The site on this GYD domain-containing protein from Nitrobacteraceae poses a problem of mixed chemistry. Its strands and helices present both polar groups and nonpolar surfaces, and a partner that displaces water from them has to make up for the hydrogen bonds it breaks.

The target sequence is MHFCLTGQYTPRALNAILENPKTDRQEAARKLIEAAGGKLISMFSVAADGPGVLVIFDVPDPGAAPAISGLTVTAGTLQNVKLTRLFTQDEIKQVRQNAAKLRSSYTPPGS

The 79-residue minibinder starts as GEYRFVFRGANGGTLEIYYPPYAFTDEESRSVLEILRRLADILLREAEAIEDPERRESNRRLLEETRRRVEELLAELDS

A model of the two together, with the target as the first chain:
């Protein structure tokens, strides 16, 4: 399953990065995601409402995604974290095909 | 519908999770909701160490509400 995590560095985390500006945040994210049984797909720095990240990853168990994002909160690394389920184009095509098959069997309210 | 879960850590970290029911099977939903409950329990335990009483109570109230909502959804999956 694919997920997108977005978040902004907390003031504490940003101060720690400025004290060690060669820190490899992608490697840290990759290690955490892999420890949860997942794979890092892409990671970007963002400059929206402050310095932050956008991370796209894949996990076999969807419970791993909130575990990964929860650890960023408990560690105090990120704030305003949002976790979004992503569908591949193959997945969304299958969802649409399943809905189309069910439509002929569905009796809407008022019929 | 509106399945938005909010958490706040003792150290200032925040998390919003949108859990739409159409995105998951019942088994997948249970897996997600159980992790959200555990996260709320962890953050409630950590909130007890917050020195400022106002901040401690604010975090406790938010996290108890989130946990309560998660537990309601887990119970619905079992019915």
């Amino acid at each position: 399953m694919h997920f997108c995590l977005t978040g902004q560095y907390t003031p504490r985390a940003l101060n720690a990065i400025l004290e060690n500006p060669k820190t490899d945040r992608q490697e840290a994210a990759r290690k955490l995601i892999e420890a949860a049984g997942g794979k890092l797909i892409s990671m970007f720095s963002v400059a929206a409402d402050g310095p932050g990240v956008l991370v796209i990853f894949d996990v076999p168990d969807p419970g791993a995604a909130p575990a990964i994002s929860g650890l960023t909160v408990t560690a105090g690394t990120l704030q305003n974290v949002k976790l979004t389920r992503l569908f591949t184009q193959d997945e969304i095509k299958q969802v649409r095909q399943n809905a189309a098959k069910l439509r002929s069997s569905y009796t809407p309210p008022g019929s | 519908g509106e399945y938005r879960f909010v958490f706040r850590g003792a150290n200032g970290g925040t998390l919003e999770i949108y859990y739409p029911p159409y995105a998951f099977t019942d088994e997948e939903s249970r897996s997600v909701l159980e992790i959200l409950r555990r996260l709320a329990d962890i953050l409630l335990r950590e909130a007890e160490a917050i020195e400022d009483p106002e901040r401690r109570e604010s975090n406790r109230r938010l996290l108890e509400e989130t946990r309560r909502r998660v537990e309601e959804l887990l119970a619905e999956l079992d019915s």

All structures and binding effects here are computed, not measured. Every substitution is in the binder, and each candidate is built on and compared with the running best. That is initially the starting design, which the prediction cannot place reliably on the target.

## Positions 15 and 42

What does p.Leu15Trp/p.Ile42Asn do to the starting design? Computed binding goes down. The pair enlarges a side chain on the binder's second strand and puts a polar one in its first helix. Neither design has a dependable placement, so contacts cannot explain the drop, and the starting design stays.

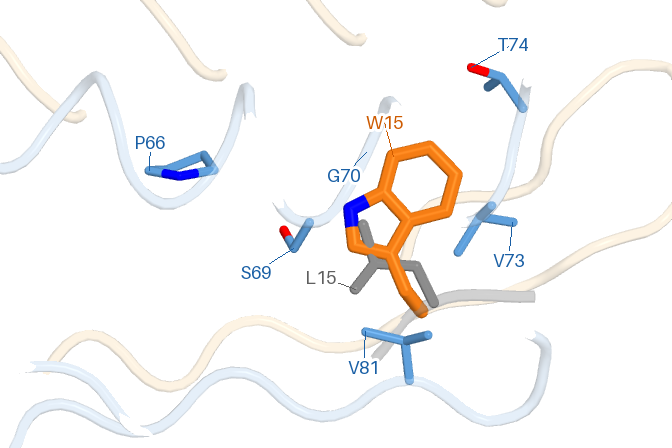
The p.Leu15Trp substitution near target Ser69, Val73 and Val81, with the old side chain gray, the new one orange and target residues blue. Each close-up shows one of several predicted models, with close polar atoms joined by dashes; some don't hold up in repeat predictions, and the text doesn't count them.

## Positions 18 and 24

How does p.Tyr18Asp/p.Phe24Tyr fare? Computed binding goes up sharply, and a well-defined complex appears. On the binder's second strand, Asp18 forms a backbone-to-backbone hydrogen bond with target Leu83 and rests against target Thr84. The binder's loop residue Tyr24 lies on target Met1 and Pro62, nonpolar surfaces that suit an aromatic ring. Neither substitution can be credited alone, and both pass into the new running best.

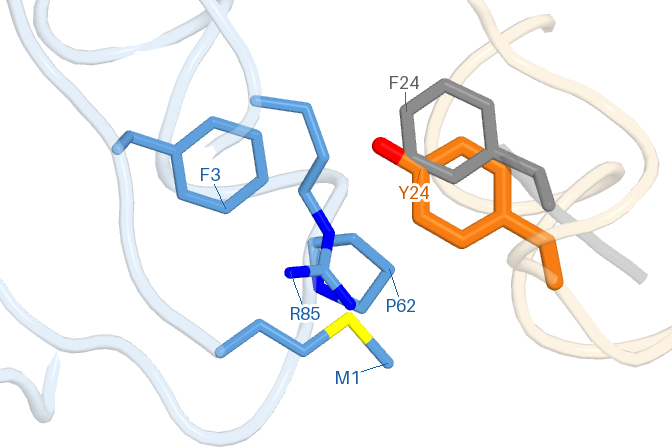
The p.Phe24Tyr substitution with target Met1, Phe3, Pro62 and Arg85.

## Position 46

Does p.Glu46Thr matter? Computed binding stays about level. Glu46, in the binder's first helix, only grazes target Thr74, and the shorter threonine makes no lasting contact. There seems to be little to lose at this fringe of the interface, and the running best keeps its glutamate.

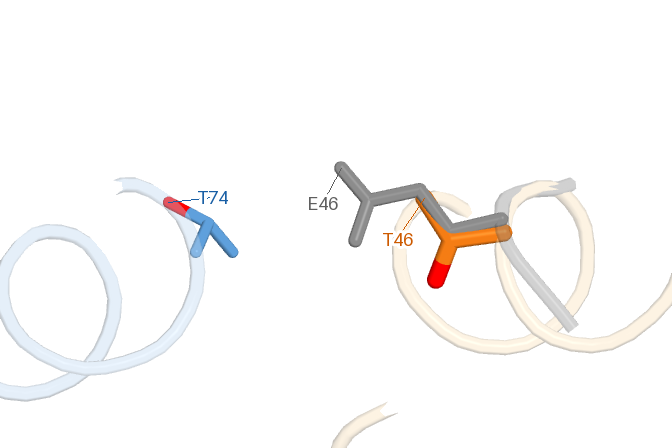
The p.Glu46Thr substitution beside target Thr74.

## Position 16

What happens when p.Glu16Asp shortens an acidic side chain? Computed binding goes down, so Glu16 stays. This residue of the binder's second strand makes backbone hydrogen bonds with target Val81 and Leu83 and leans on target Lys82. Aspartate keeps only the Val81 bond.

Binder Thr14 gains a bond to the target's Asn80 backbone, but binder Asp18 loses its hold on target Leu83 and Thr84, and binder Pro20 leaves target Arg85. Aspartate's shorter reach and poor fit in strands may loosen the pairing.

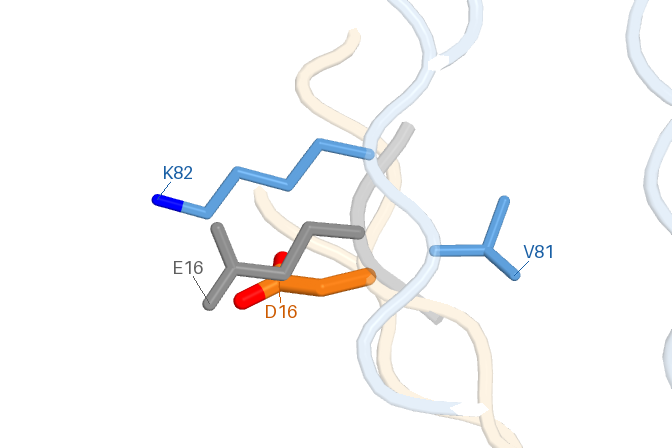
The p.Glu16Asp substitution with target Val81 and Lys82.

## Position 23

What comes of p.Ala23Leu in the binder's loop? Computed binding goes down steeply. Alanine sits against target Phe87; leucine keeps that contact, reaches target Val95 and bonds through its backbone to target Arg85. Binder Thr14 also gains a bond to the target's Asn80 backbone.

However, binder Asp18 and Pro20 come away from target Thr84 and Arg85, respectively. The extra bulk may shift the loop at its neighbors' expense, and alanine is retained.

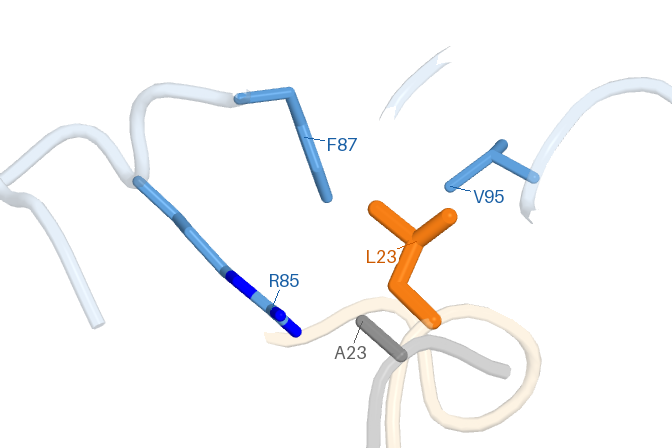
The p.Ala23Leu substitution among target Arg85, Phe87 and Val95.

## Position 32

Where does p.Val32Thr leave the design? Computed binding goes down by a wide margin. Val32, in the binder's first helix, nestles against target Pro62, whereas threonine merely brushes target Pro62, Gly63 and Pro66. The two side chains have similar shapes, but threonine trades a methyl for a hydroxyl, which probably pays to shed water beside a nonpolar ring. The running best keeps valine.

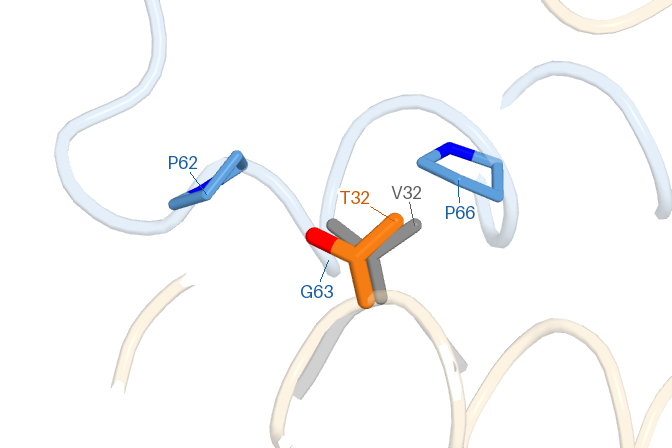
The p.Val32Thr substitution with target Pro62, Gly63 and Pro66.

## Positions 16 and 32

And p.Glu16Val/p.Val32Trp? Computed binding goes down heavily, and the binder no longer settles into a reliable position. Previously its Glu16 paired with target Val81 and Leu83 and touched Lys82, while its Val32 met target Pro62. Tryptophan may be too large for valine's space, but the loss of glutamate could contribute too. Neither substitution is kept.

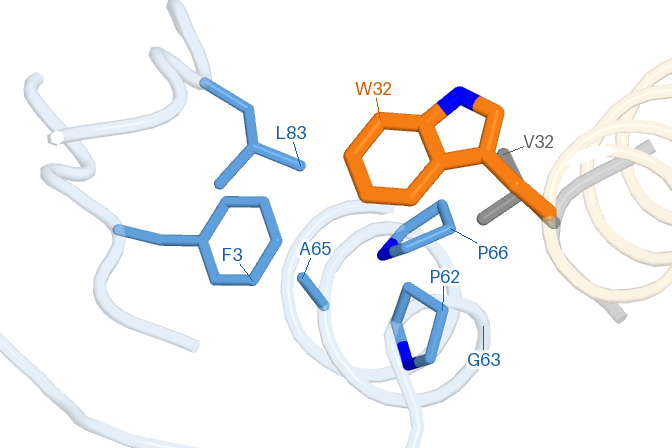
The p.Val32Trp substitution amid target Phe3, Pro62, Pro66 and Leu83.

## A ring at position 16

What is the effect of p.Glu16Tyr? Computed binding goes down, and glutamate remains. Tyrosine preserves the backbone bonds with target Val81 and Leu83 and the contact with Lys82, while binder Asp18 adds a hydrogen bond to target Thr84. The contacts therefore do not explain the decline. Perhaps lying beside a lysine calls for both length and negative charge, which only glutamate combines among the residues tried here.

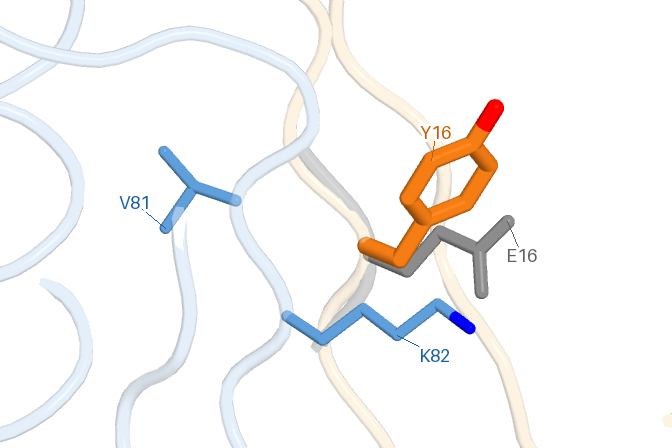
The p.Glu16Tyr substitution next to target Val81 and Lys82.

## Positions 17 and 24

How does the complex respond to p.Ile17Phe/p.Tyr24Asp? Computed binding goes down drastically, with no trustworthy arrangement left. In the running best, binder Ile17 rests on target Pro66 and Leu83, and binder Tyr24 covers target Met1 and Pro62. Phenylalanine could crowd the first patch, and aspartate brings a charge to the second. Either might be responsible, and both are discarded.

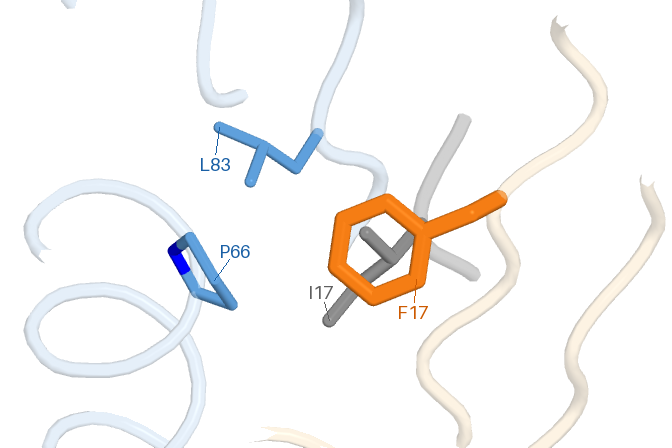
The p.Ile17Phe substitution with target Pro66 and Leu83, the variant laid onto the earlier design's pose.

## Position 9

What does the added methyl of p.Gly9Ala do? Computed binding goes up, making this candidate the running best. The residue, on the binder's first strand, only skims target Val73 before and after. Elsewhere, binder Asn11 gains a hydrogen bond to the backbone of that valine, while binder Leu15 loses contact with it. The benefit may be indirect, since alanine restricts backbone motion more than glycine and could steady the adjoining loop.

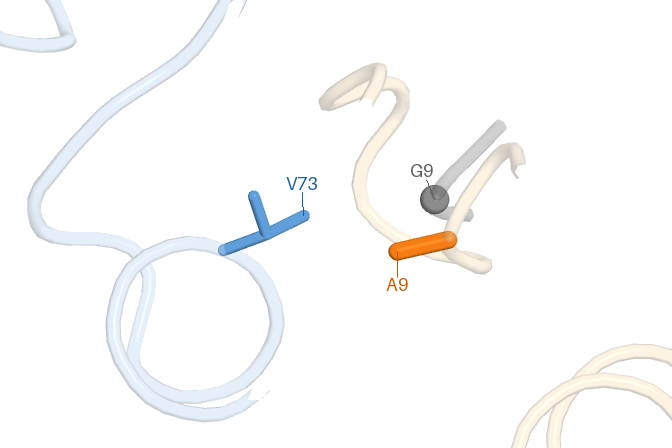
The p.Gly9Ala substitution near target Val73.

## Position 22

Does p.Tyr22Trp change anything? Computed binding hardly moves. Tyr22, in a binder loop, has no persistent target contact at this stage, while the larger tryptophan reaches target Phe87 and Val95. Those nonpolar partners suit its rings, yet the added contact brings no clear predicted benefit, and tyrosine stays.

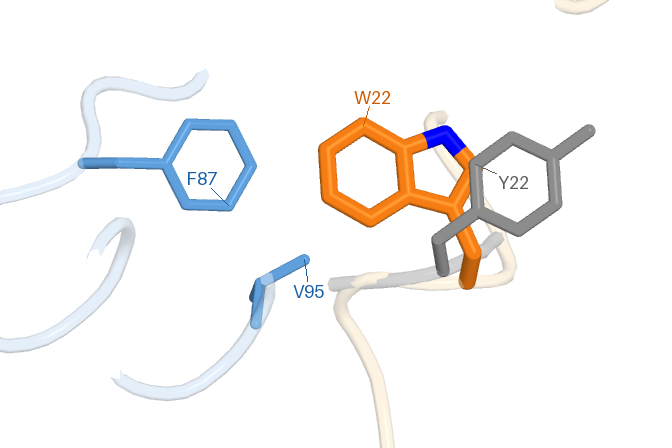
The p.Tyr22Trp substitution with target Phe87 and Val95.

## Position 4

What follows when p.Arg4Tyr removes a positive charge? Computed binding is essentially unchanged, so arginine remains. Arg4, on the binder's first strand, lies close to the similarly charged target Lys82; tyrosine ends that encounter and finds no stable partner.

Binder Leu15 regains target Val73, but binder Asn11 loses its bond to that residue and binder Tyr24 loses contact with target Arg85. The repulsion may be mild, or these shifts may offset its removal.

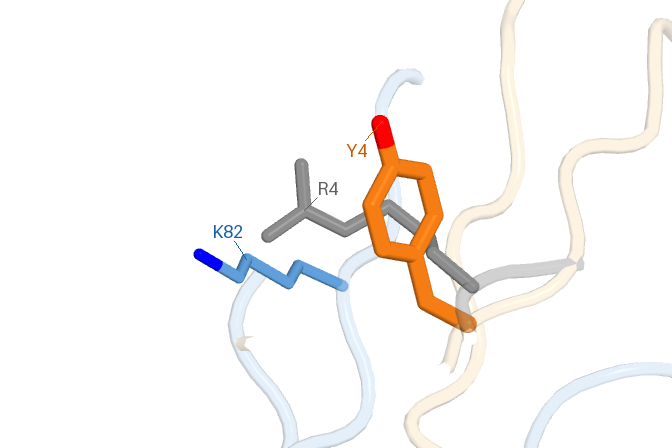
The p.Arg4Tyr substitution beside target Lys82.

## Positions 15 and 35

What about p.Leu15Met/p.Ile35Phe? Computed binding goes down a long way, and the pair is dropped. Met15 on the binder's strand keeps leucine's contacts with target Ser69 and Val81 and adds Gly70. Phe35 in the binder's helix keeps isoleucine's contacts with target Pro66 and Ala67 but loses Gly63.

Although binder Tyr22 gains target Phe87, binder Pro20 and Tyr24 leave target Arg85, and binder Leu39 leaves target Gly70. A bulky ring may wedge the helices apart, but methionine's share is unknown.

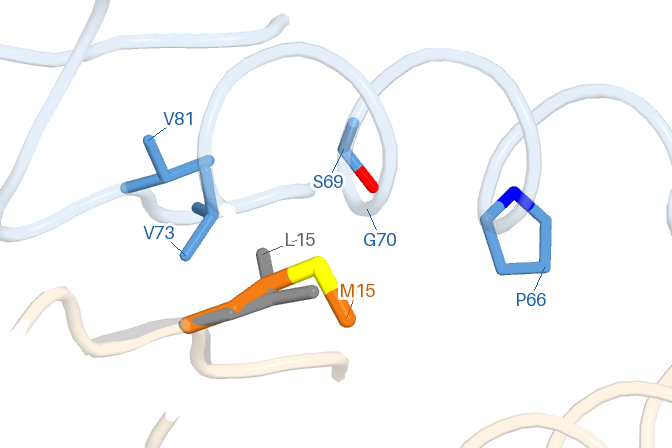
The p.Leu15Met substitution with target Ser69, Gly70, Val73 and Val81.

## Position 35

What does p.Ile35Ser do in the binder's first helix? Computed binding goes up, and serine joins the running best. Isoleucine lies against target Gly63, Pro66 and Ala67. Serine gives up Ala67, keeps the other two and forms a hydrogen bond to the Gly63 backbone. Glycine leaves its backbone accessible, so a small hydroxyl-bearing side chain can plausibly approach closely and find a polar partner that isoleucine cannot use.

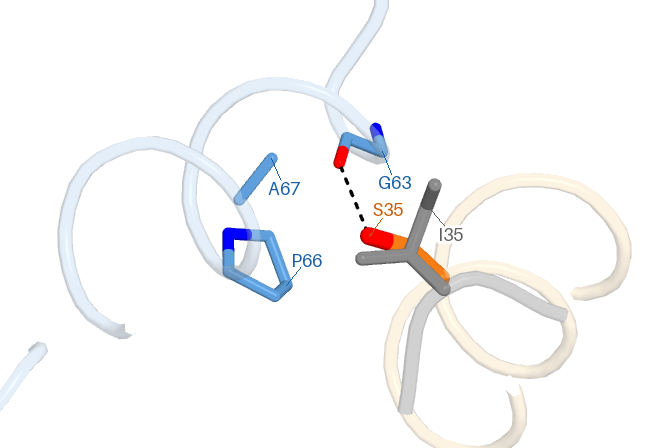
The p.Ile35Ser substitution with target Gly63, Pro66 and Ala67.

## Position 18

Does p.Asp18Gln make a difference? Computed binding holds roughly steady. Both binder residues pair through the backbone with target Leu83. Glutamine also touches target Thr84 and bonds to the target's Arg85 backbone, while binder Glu16 loses contact with target Lys82. Aspartate is kept, though its charge appears dispensable.

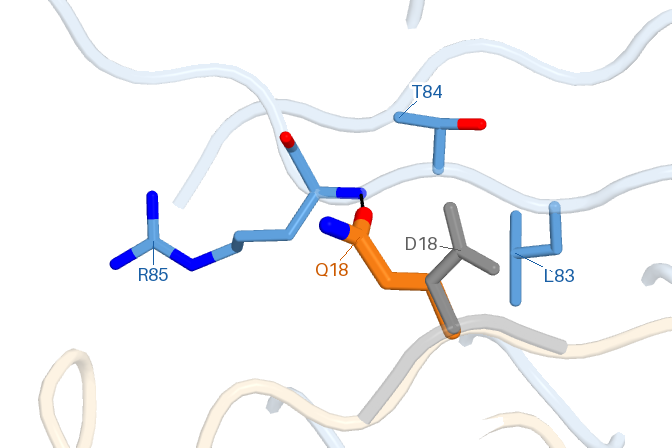
The p.Asp18Gln substitution along target Leu83, Thr84 and Arg85.

## Positions 31 and 32

How does p.Ser31Thr/p.Val32Arg turn out? Computed binding goes down markedly, so neither is adopted. Binder Ser31 makes hydrogen bonds to target Asp61 and the Gly63 backbone, and threonine reduces both to faint contacts. Arginine replaces binder Val32's fit on target Pro62 with glancing approaches to target Phe3, Pro62, Gly63, Pro66 and Leu83. Lost hydrogen bonds and a charge in largely nonpolar surroundings are both plausible causes, and this candidate cannot separate them.

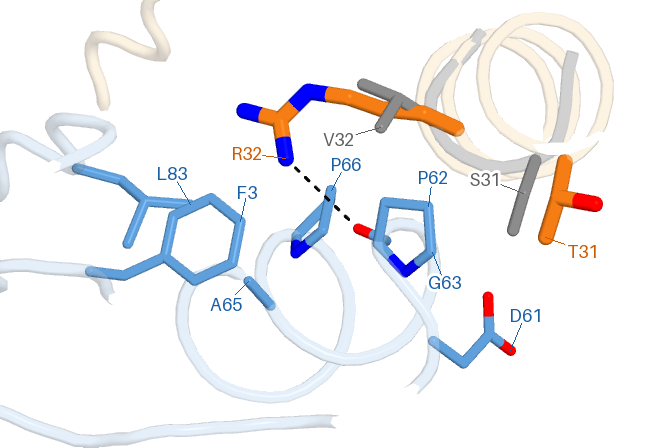
The p.Ser31Thr/p.Val32Arg substitutions with target Asp61, Pro62, Gly63 and Pro66.

## Positions 15 and 32

What do the aromatic rings of p.Leu15Trp/p.Val32Tyr bring? Computed binding goes down substantially, leaving the running best unchanged. Where binder Leu15 rests on target Ser69 and Val81, tryptophan hydrogen-bonds to Ser69 and touches Gly70, Val73 and Val81. Binder Tyr32 adds target Phe3 and Pro66 to valine's Pro62 contact.

Binder Asn11 gains a bond to the target's Thr74 backbone, but binder Leu39 parts from target Gly70. Despite the wider contact, one or both rings may prop the binder's helix away from the target.

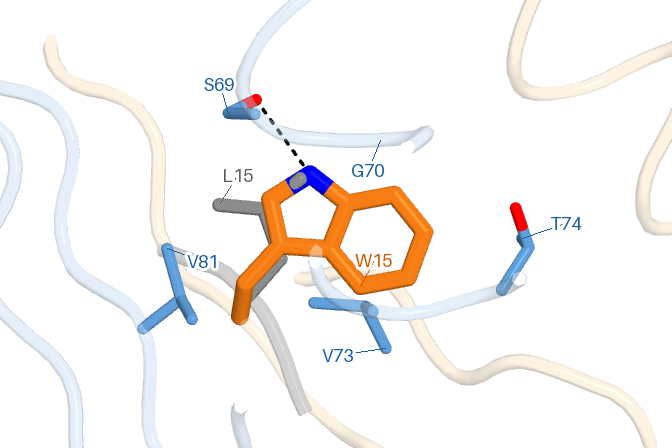
The p.Leu15Trp substitution with target Ser69, Gly70, Val73 and Val81.

## What the target asks of a binder

The best design overall carries p.Gly9Ala/p.Tyr18Asp/p.Phe24Tyr/p.Ile35Ser. Its computed binding is far above that of the start, and its interface is predicted with confidence.

Its sequence is GEYRFVFRAANGGTLEIDYPPYAYTDEESRSVLESLRRLADILLREAEAIEDPERRESNRRLLEETRRRVEELLAELDS

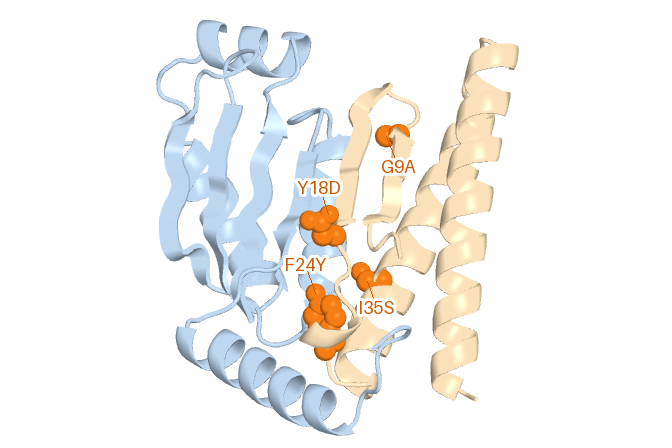
The whole final complex, target pale blue and binder pale orange, with side chains that differ from the start as orange spheres.

The predictions favor a binder strand whose residues 14, 16 and 18 pair through the backbone with target Asn80, Val81 and Leu83. Glutamate is preferred at binder position 16, while aspartate or glutamine serves at 18. Between them, the binder's midsized nonpolar Leu15 and Ile17 cover target Ser69, Val81, Pro66 and Leu83. Nearby, binder position 9 favors alanine over glycine. In the loop after the paired strand, a small Ala23 suits target Phe87, and an aromatic Tyr24 spans target Met1, Pro62 and Arg85.

Along the binder's helix, the favored pattern is compact: serines at 31 and 35 bonding to the target's Gly63 backbone, a nonpolar Val32 against target Pro62, and leucines at 36 and 39 on target Pro66 and Gly70. The substitutions tried at binder positions 4, 22 and 46 matter little.

The predictions argue against a polar residue at binder position 32 and leucine at 23. Extra bulk at 15, 17, 32 or 35 is also suspect, though it appears only in paired substitutions. On this target, close fit and well-placed hydrogen bonds appear to serve computed binding better than simply touching more residues.